Redesigning a nanobody against a BLUF domain protein

The target was a BLUF domain-containing protein from Gammaproteobacteria. Its site combined exposed hydrophobic side chains with several acidic ones, spread over helices, strands and loops.

Target sequence: MPLRAVAYASEATSGLSMDHVDDLARAAARFNFEAGVTGVLLYDGLRFLQYIEGPEDSINVVYSRILSARSHCEVIELGRGRVSGRFFPYWSMRLLWVDDSEIRSVARSNWDGLSRGGALRQLSLVVAPHLG

Starting nanobody: QVQLVESGGGLVQAGGSLRLSCAASGIAVSLFAMAWYRQDPGKQRALVARISKSGSITYDDSVKGRFTISRDNAKNTVHLQMNSLKPEDTAVYYCNALLVRKRLEYWGQGTQVTVSS

Predicted starting complex, target first:
């Protein structure tokens, strides 16, 4: 079964606390687990960047939920498409606390073609310290 | 002990200018994302301007072109130059320091800005 993936960047809603972001990530992880979706969520104190992967119907449902969330605005889709395998099978949703330079480098990478672009390699470099 | 101390607030006529300063001790402003927030009575604090650790700057749409955030690493200070002030800019302004990677966040005690018509 082919897998689909989506990545986006967005601005966090003003007034979100770090504890609230933890709660959002935990709720997303529970929902994504049941949907068979894996991924990572980067947060730098102002912006989110998220990558999700899974079955097409599940990705459509999860992404629709993301687009309607009140926790962020100014959502910019970085890329979407087919992937040959999961890049982050370890987590239903892993929240990573990052520097703004890390989000910026990932967001500015080439997301065309997802699995062939440099963007997933750059994202993997940010994630690698957390694999452990 | 970390302290952020704001200064430069006050009363000013509409169309005027103010320069807010935030003096930091116990941290180096170069290692943090530094920001100015405002708070209206009964509301949550809202971001006005942020300068990231790397120097990237973000402004709330309502202040773009009128306000400028800057950081002076040598003096360990952050500033908000507020030009073309409007009565709507009246609020308590807070300095904020955030190092998200380490989950560290500090706030100043705030400085009142009042813009009269």
């Amino acid at each position: 079964m082919p897998l689909r993936a989506v990545a986006y960047a967005s601005e966090a809603t003003s007034g979100l606390s770090m504890d609230h972001v933890d709660d959002l990530a935990r709720a997303a992880a529970r929902f994504n687990f049941e949907a068979g979706v894996t991924g990572v969520l980067l947060y730098d104190g102002l912006r989110f960047l998220q990558y999700i992967e899974g079955p097409e119907d599940s990705i459509n449902v999860v992404y629709s939920r993301i687009l309607s969330a009140r926790s962020h605005c100014e959502v910019i889709e970085l890329g979407r498409g087919r992937v040959s395998g999961r890049f982050f099978p370890y987590w239903s949703m892993r929240l990573l606390w990052v520097d703004d330079s890390e989000i910026r480098s990932v967001a500015r990478s080439n997301w065309d073609g997802l699995s062939r672009g440099g963007a997933l390699r750059q994202l993997s470099l940010v994630v690698a310290p957390h694999l452990g | 002990q970390v302290q952020l101390v704001e200064s430069g607030g006050g009363l000013v006529q509409a169309g005027g200018s103010l320069r807010l300063s935030c003096a930091a001790s116990g941290i180096a402003v170069s290692l943090f994302a530094m920001a100015w927030y405002r708070q209206d009575p009964g509301k949550q604090r809202a971001l006005v301007a942020r300068i990231s650790k790397s120097g990237s700057i973000t402004y709330d749409d309502s202040v773009k072109g009128r306000f400028t955030i800057s950081r002076d690493n040598a003096k360990n200070t952050v500033h908000l130059q507020m030009n073309s002030l409007k009565p709507e800019d009246t609020a308590v302004y807070y300095c904020n320091a955030l190092l998200v990677r380490k989950r560290l966040e500090y706030w100043g005690q705030g400085t009142q800005v009042t813009v009269s018509s």

Every structure and outcome here was computed, not measured in a lab. Numbering is sequential along each chain and follows no antibody scheme.

Initially, the binder's CDR2 hydrogen-bonded to target Asp100 through Ser52 and Ser54, while its Lys53 paired with target Asp99. In CDR3, Leu98, Val100 and Arg103 covered a patch around target Met18, Tyr43 and Trp97, and Arg101 reached the adjacent acids.

Round 1 tried A28P/S52Y/V100I, and predicted binding was severely impaired. Ala28 in CDR1 had made no steady contact, Ser52 had bonded to target Asp100, and Val100 had rested on target Tyr43, Asp44 and Trp97. The variant could not be placed reliably, so contacts could not identify the culprit.

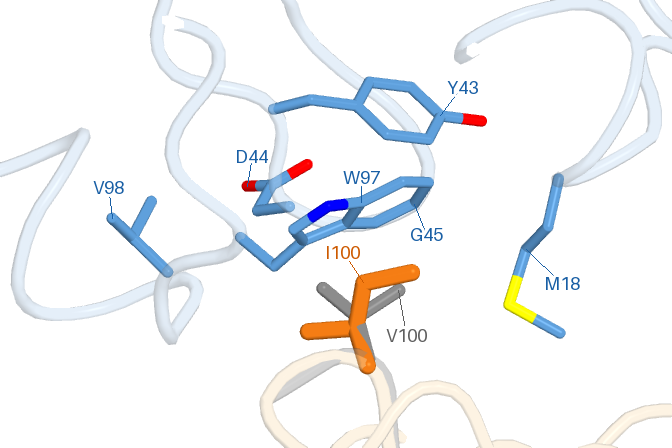
V100I near target Tyr43, Asp44 and Trp97, with the old side chain gray, the new one orange and target residues blue. Here and below, any dashes link polar atoms that lie close in one sampled model; a bond that most other predictions lack is treated as absent in the text.

In round 2, the predicted effect of R101T/R103Y was much weaker binding. Binder Arg101 had formed salt bridges with target Asp99 and Glu102, and Arg103 with target Asp22. No convincing complex emerged, plausibly because two positive charges facing an acidic surface were gone.

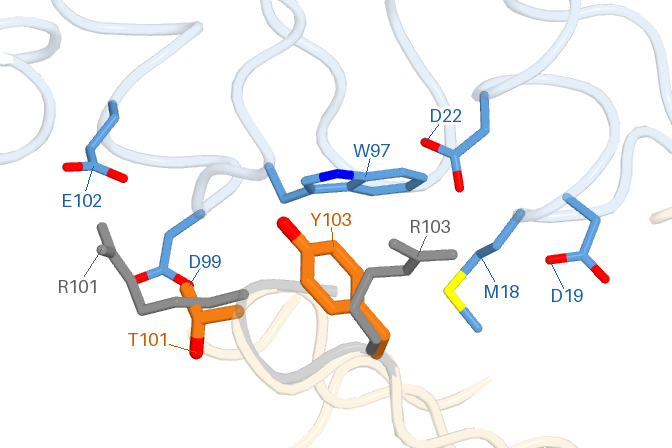
R101T/R103Y overlaid on the earlier pose, near target Asp22, Trp97, Asp99 and Glu102.

Incorporating R101Y/R103Q/E105W in round 3 was predicted to reduce affinity sharply. The same arginines became neutral, while binder Glu105, which had only grazed target Met18, became a bulky tryptophan. The binding position was uncertain, and lost salt bridges were again a reasonable suspect.

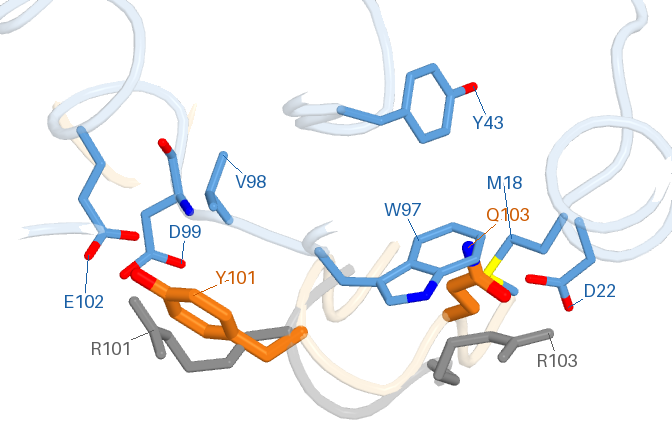
R101Y/R103Q overlaid on the earlier pose, near target Met18, Asp22, Asp99 and Glu102.

Round 4's R50N/S52Y/V100I variant was a stronger predicted binder than the start. In CDR2, Tyr52 traded serine's hydrogen bond to target Asp100 for one to Asp44, and lay against both acids and Leu46. Asn50 and framework Leu47 also settled against target Leu46, while Ile100 kept valine's partners. Binder Ser54 lost its bond to target Arg104, and Thr58 its packing on target Leu46.

This became the best design so far, perhaps because the tyrosine ring covered more surface. Since round 1 shared two of these swaps, either Pro28 had been harmful there or the pair needed Asn50.

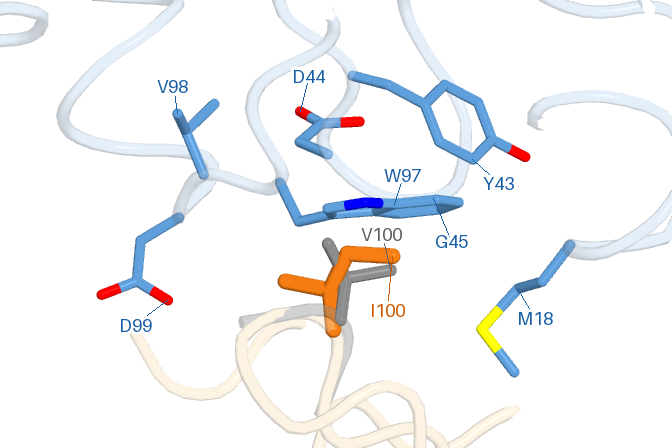
V100I beside target Tyr43, Asp44 and Trp97.

Under N50Y/Y52W/I100V in round 5, modelled binding was badly impaired. Two larger binder side chains may have crowded target Leu46, and position 52 gave up the hydroxyl suited to target Asp44. Valine also trimmed the side chain facing target Trp97. No dependable structure was available to separate these effects.

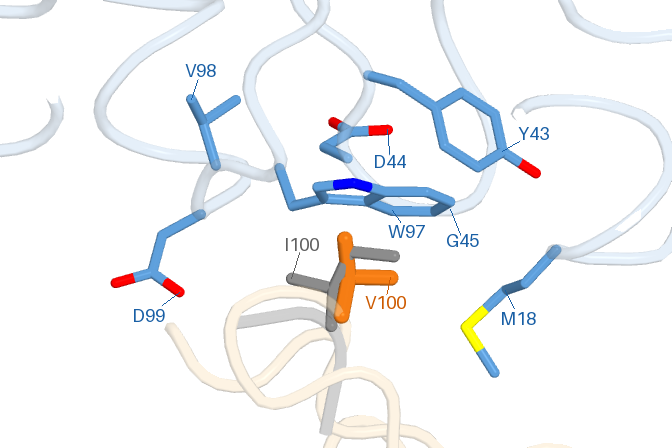
I100V beside target Tyr43, Asp44 and Trp97.

The expected effect of Y52K/R101K/L104V in round 6 was far weaker binding. Binder Lys52 gained a salt bridge to target Asp44 but sat near target Arg47, so repulsion and the missing ring may have outweighed it. In CDR3, Lys101 kept a bridge to target Glu102 but not Asp99, and Val104 lost leucine's faint touch on target Met18.

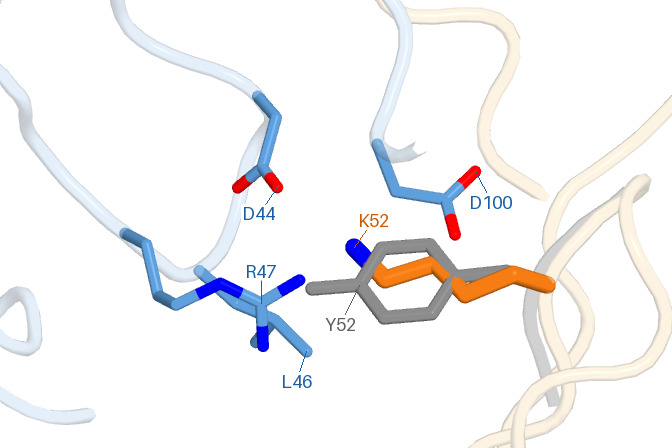
Y52K among target Asp44, Leu46, Arg47 and Asp100.

Incorporating Y52R/R103I in round 7 was expected to cut affinity steeply. It replaced the binder's tyrosine with a positive charge near target Arg47 and removed the long side chain lying on target Met18 and Trp97. Either could have mattered, as the variant found no clear position.

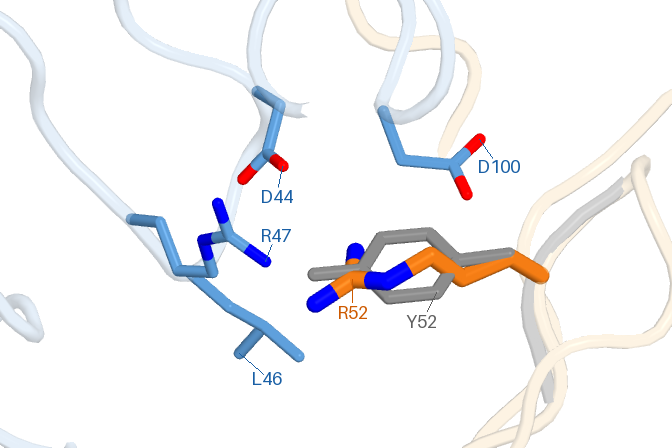
Y52R overlaid on the earlier pose, near target Asp44, Leu46 and Arg47.

Round 8's S56N/I57L variant was a stronger predicted binder than the best design so far. In CDR2, Ser56 had only brushed target Asp100 and Arg104, whereas the longer asparagine hydrogen-bonded to Asp100. Position 57 made no steady contact before or after, making the new bond the likelier explanation, though an untested one. Both swaps were kept.

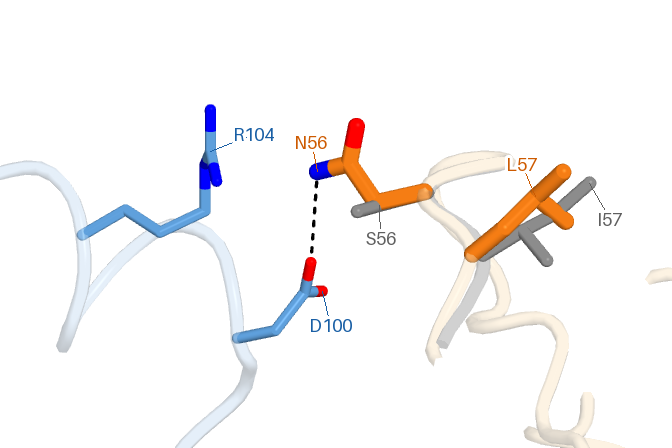
S56N/I57L with target Asp100 and Arg104.

Under N50K/Y52K/I100S in round 9, computed binding was greatly impaired. The binder residues packing on target Leu46 both became charged, and a small polar serine replaced the isoleucine against target Tyr43 and Trp97. No reliable complex formed, possibly because both loops lost packing.

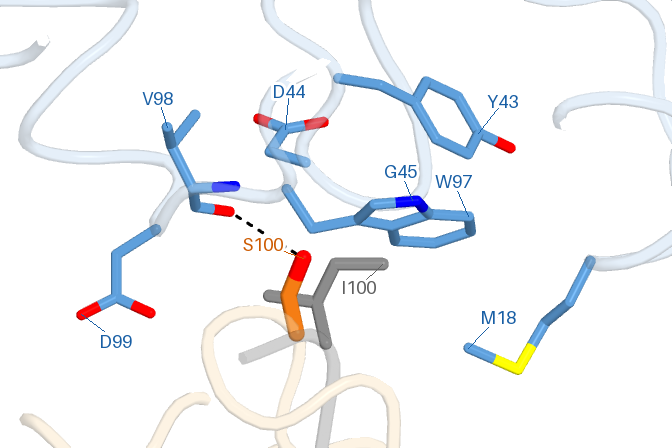
I100S beside target Tyr43, Asp44 and Trp97.

In round 10, the computed effect of Y52W/S54A/R103N was much weaker binding. The binder lost the hydroxyls suited to bonding with target Asp44 and Asp100, along with the arginine spanning target Met18, Trp97 and Asp22. Its placement was too uncertain to apportion blame.

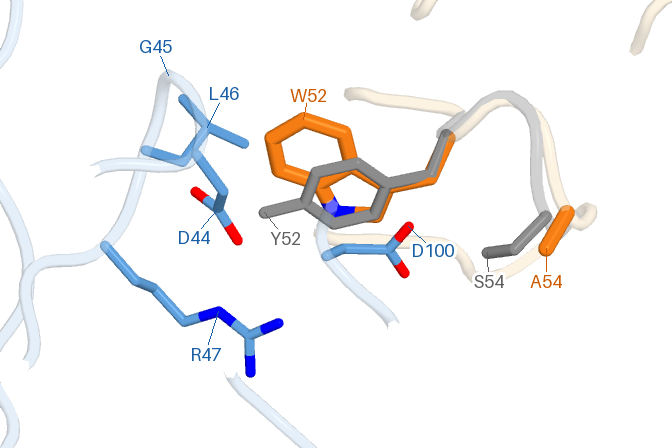
Y52W/S54A overlaid on the earlier pose, near target Asp44, Leu46 and Asp100.

Incorporating Y52H/R103F in round 11 was predicted to reduce affinity heavily. Histidine has less reach than tyrosine toward target Asp44, and phenylalanine, although a reasonable partner for target Met18 and Trp97, cannot form a salt bridge with Asp22. Without a trustworthy pose, these remained guesses.

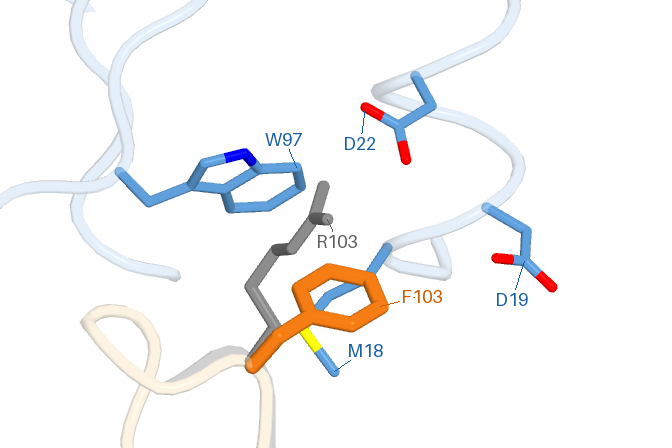
R103F overlaid on the earlier pose, near target Met18, Asp22 and Trp97.

Round 12's L99N/R101K variant was modelled as a stronger binder than the best design so far. In that design, Arg101 had touched target Asp99 and bridged only to Glu102. Lys101 bridged to both and added packing on target Val98, suggesting that the shorter cation fitted better. Binder position 99 made no steady contact either way, though an indirect contribution was possible. Both swaps were carried forward, and in hindsight R101K was probably not the trouble in round 6.

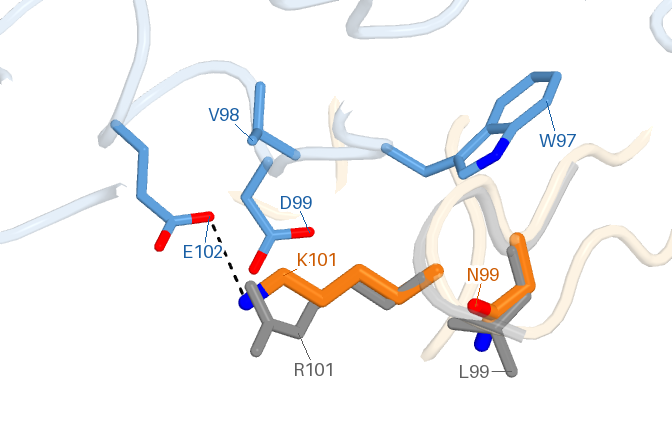
L99N/R101K with target Val98, Asp99 and Glu102.

Under I100Q/R103V in round 13, expected binding was severely impaired. Binder Ile100 had nestled against target Tyr43, Asp44, Gly45 and Trp97, where a polar amide probably fitted poorly. Valine also lacked arginine's reach across target Met18 and Trp97, and no clear binding mode appeared.

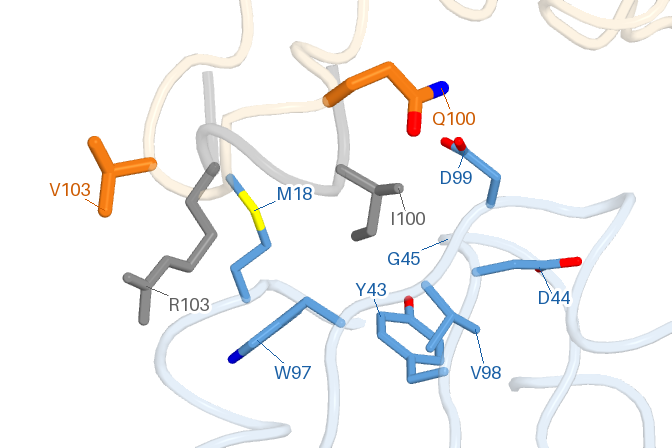
I100Q/R103V overlaid on the earlier pose, near target Met18, Tyr43 and Trp97.

The predicted effect of T58G/K101F in round 14 was far weaker binding. Phenylalanine could not replace lysine's salt bridges to target Asp99 and Glu102. Binder Thr58 had hardly touched target Leu46, but glycine may have loosened CDR2. The variant had no settled placement.

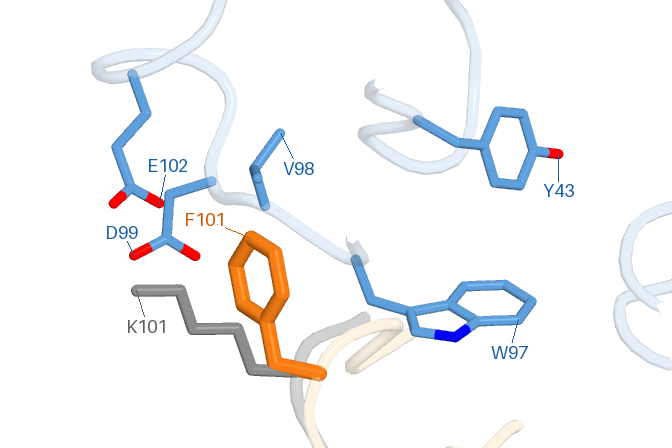
K101F overlaid on the earlier pose, near target Val98, Asp99 and Glu102.

Incorporating N50R/Y52S/I100V in round 15 was predicted to reduce affinity, though less drastically than the earlier setbacks. This reversed round 4. Ser52 bonded to target Asp100 again but left Asp44 and Leu46, and Val100 lost touch with target Tyr43 and Gly45. Binder Leu47 also came off target Leu46, and Asn56 lost its bond to target Asp100, suggesting that the round 4 trio helped seat its neighbors.

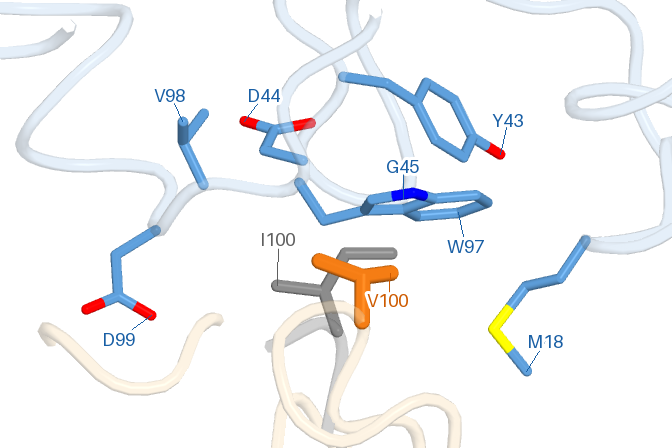
I100V beside target Tyr43, Gly45 and Trp97.

Round 16's I100N/R103L variant was a much weaker predicted binder than the best design so far. As in round 13, a polar residue replaced the isoleucine facing the target's aromatic rings, and a shorter hydrophobic one replaced Arg103. It too gave no credible complex, perhaps through poorer coverage of target Trp97.

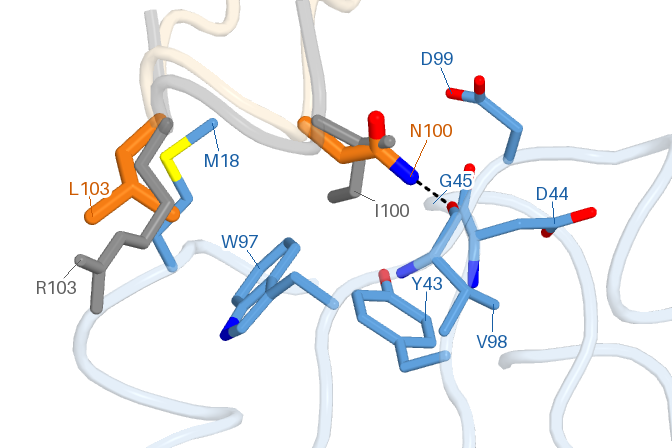
I100N/R103L near target Met18, Tyr43 and Trp97.

Under Y52W/S54R in round 17, modelled binding was strongly impaired. Binder Trp52 still lay against target Asp44, Leu46 and Asp100 but made no hydrogen bond to Asp44. Arg54 lost serine's bond to target Asp100, and neighboring Lys53 lost its bridge to target Asp99. Packing alone apparently could not make up for these polar contacts.

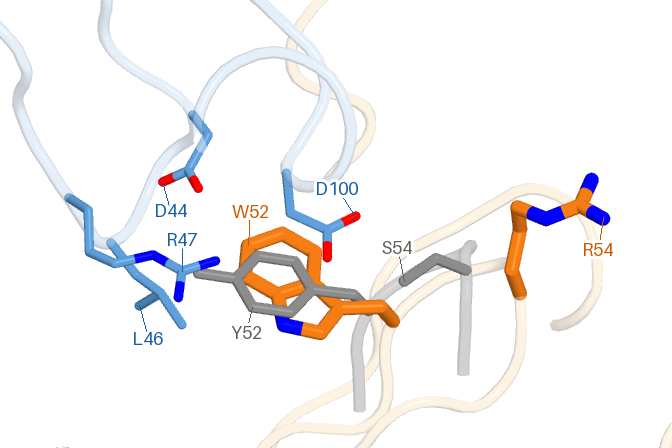
Y52W/S54R near target Asp44, Leu46 and Asp100.

In round 18, the expected effect of Y52R/N56Y was much weaker binding. Binder Arg52 paired with target Asp44 but, like lysine in round 6, came close to the target's positive Arg47. Tyr56 packed against that arginine and hydrogen-bonded to it, giving up the bond to target Asp100. The new contacts seemingly did not repay the losses.

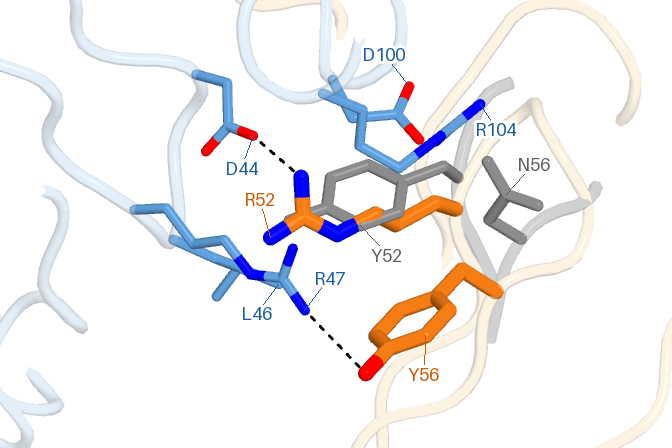
Y52R/N56Y near target Asp44, Arg47 and Asp100.

The best design overall came from round 12 and carried R50N/S52Y/S56N/I57L/L99N/V100I/R101K. It was predicted to bind far better than the start, with a confidently modelled interface that also included a backbone hydrogen bond between framework Leu47 and target Ser14.

Final nanobody: QVQLVESGGGLVQAGGSLRLSCAASGIAVSLFAMAWYRQDPGKQRALVANIYKSGNLTYDDSVKGRFTISRDNAKNTVHLQMNSLKPEDTAVYYCNALNIKKRLEYWGQGTQVTVSS

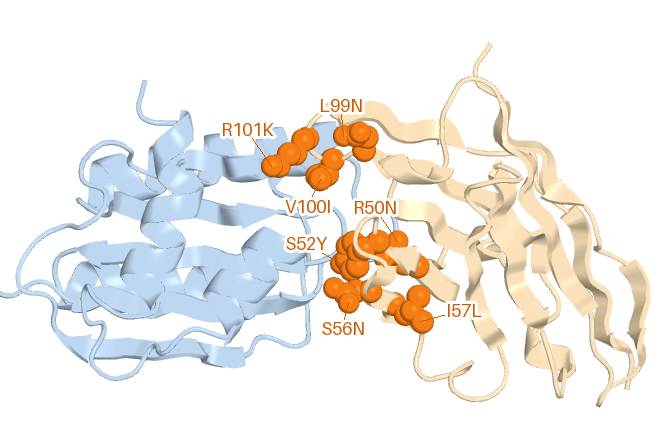
The final complex, with the target pale blue, the binder pale orange and side chains changed from the start as orange spheres.

Because swaps always came in groups, preferences at single positions were inferences. In CDR2, the predictions favored Tyr52, with a ring for target Leu46 and a hydroxyl for target Asp44, supported by compact Asn50 and framework Leu47. They also favored small hydrogen-bond donors, Ser54 and Asn56, facing target Asp100, with Lys53 beside target Asp99. In CDR3, they favored hydrophobic Ile100 against target Tyr43 and Trp97, positive Lys101 between target Asp99 and Glu102, and long Arg103 across target Met18 and Trp97, with binder Leu98 also covering Met18. The changes to avoid, going by these predictions, were a positive charge or a different ring at binder position 52, a polar residue at 100, a neutral one at 101, and replacing Ser54 or Arg103.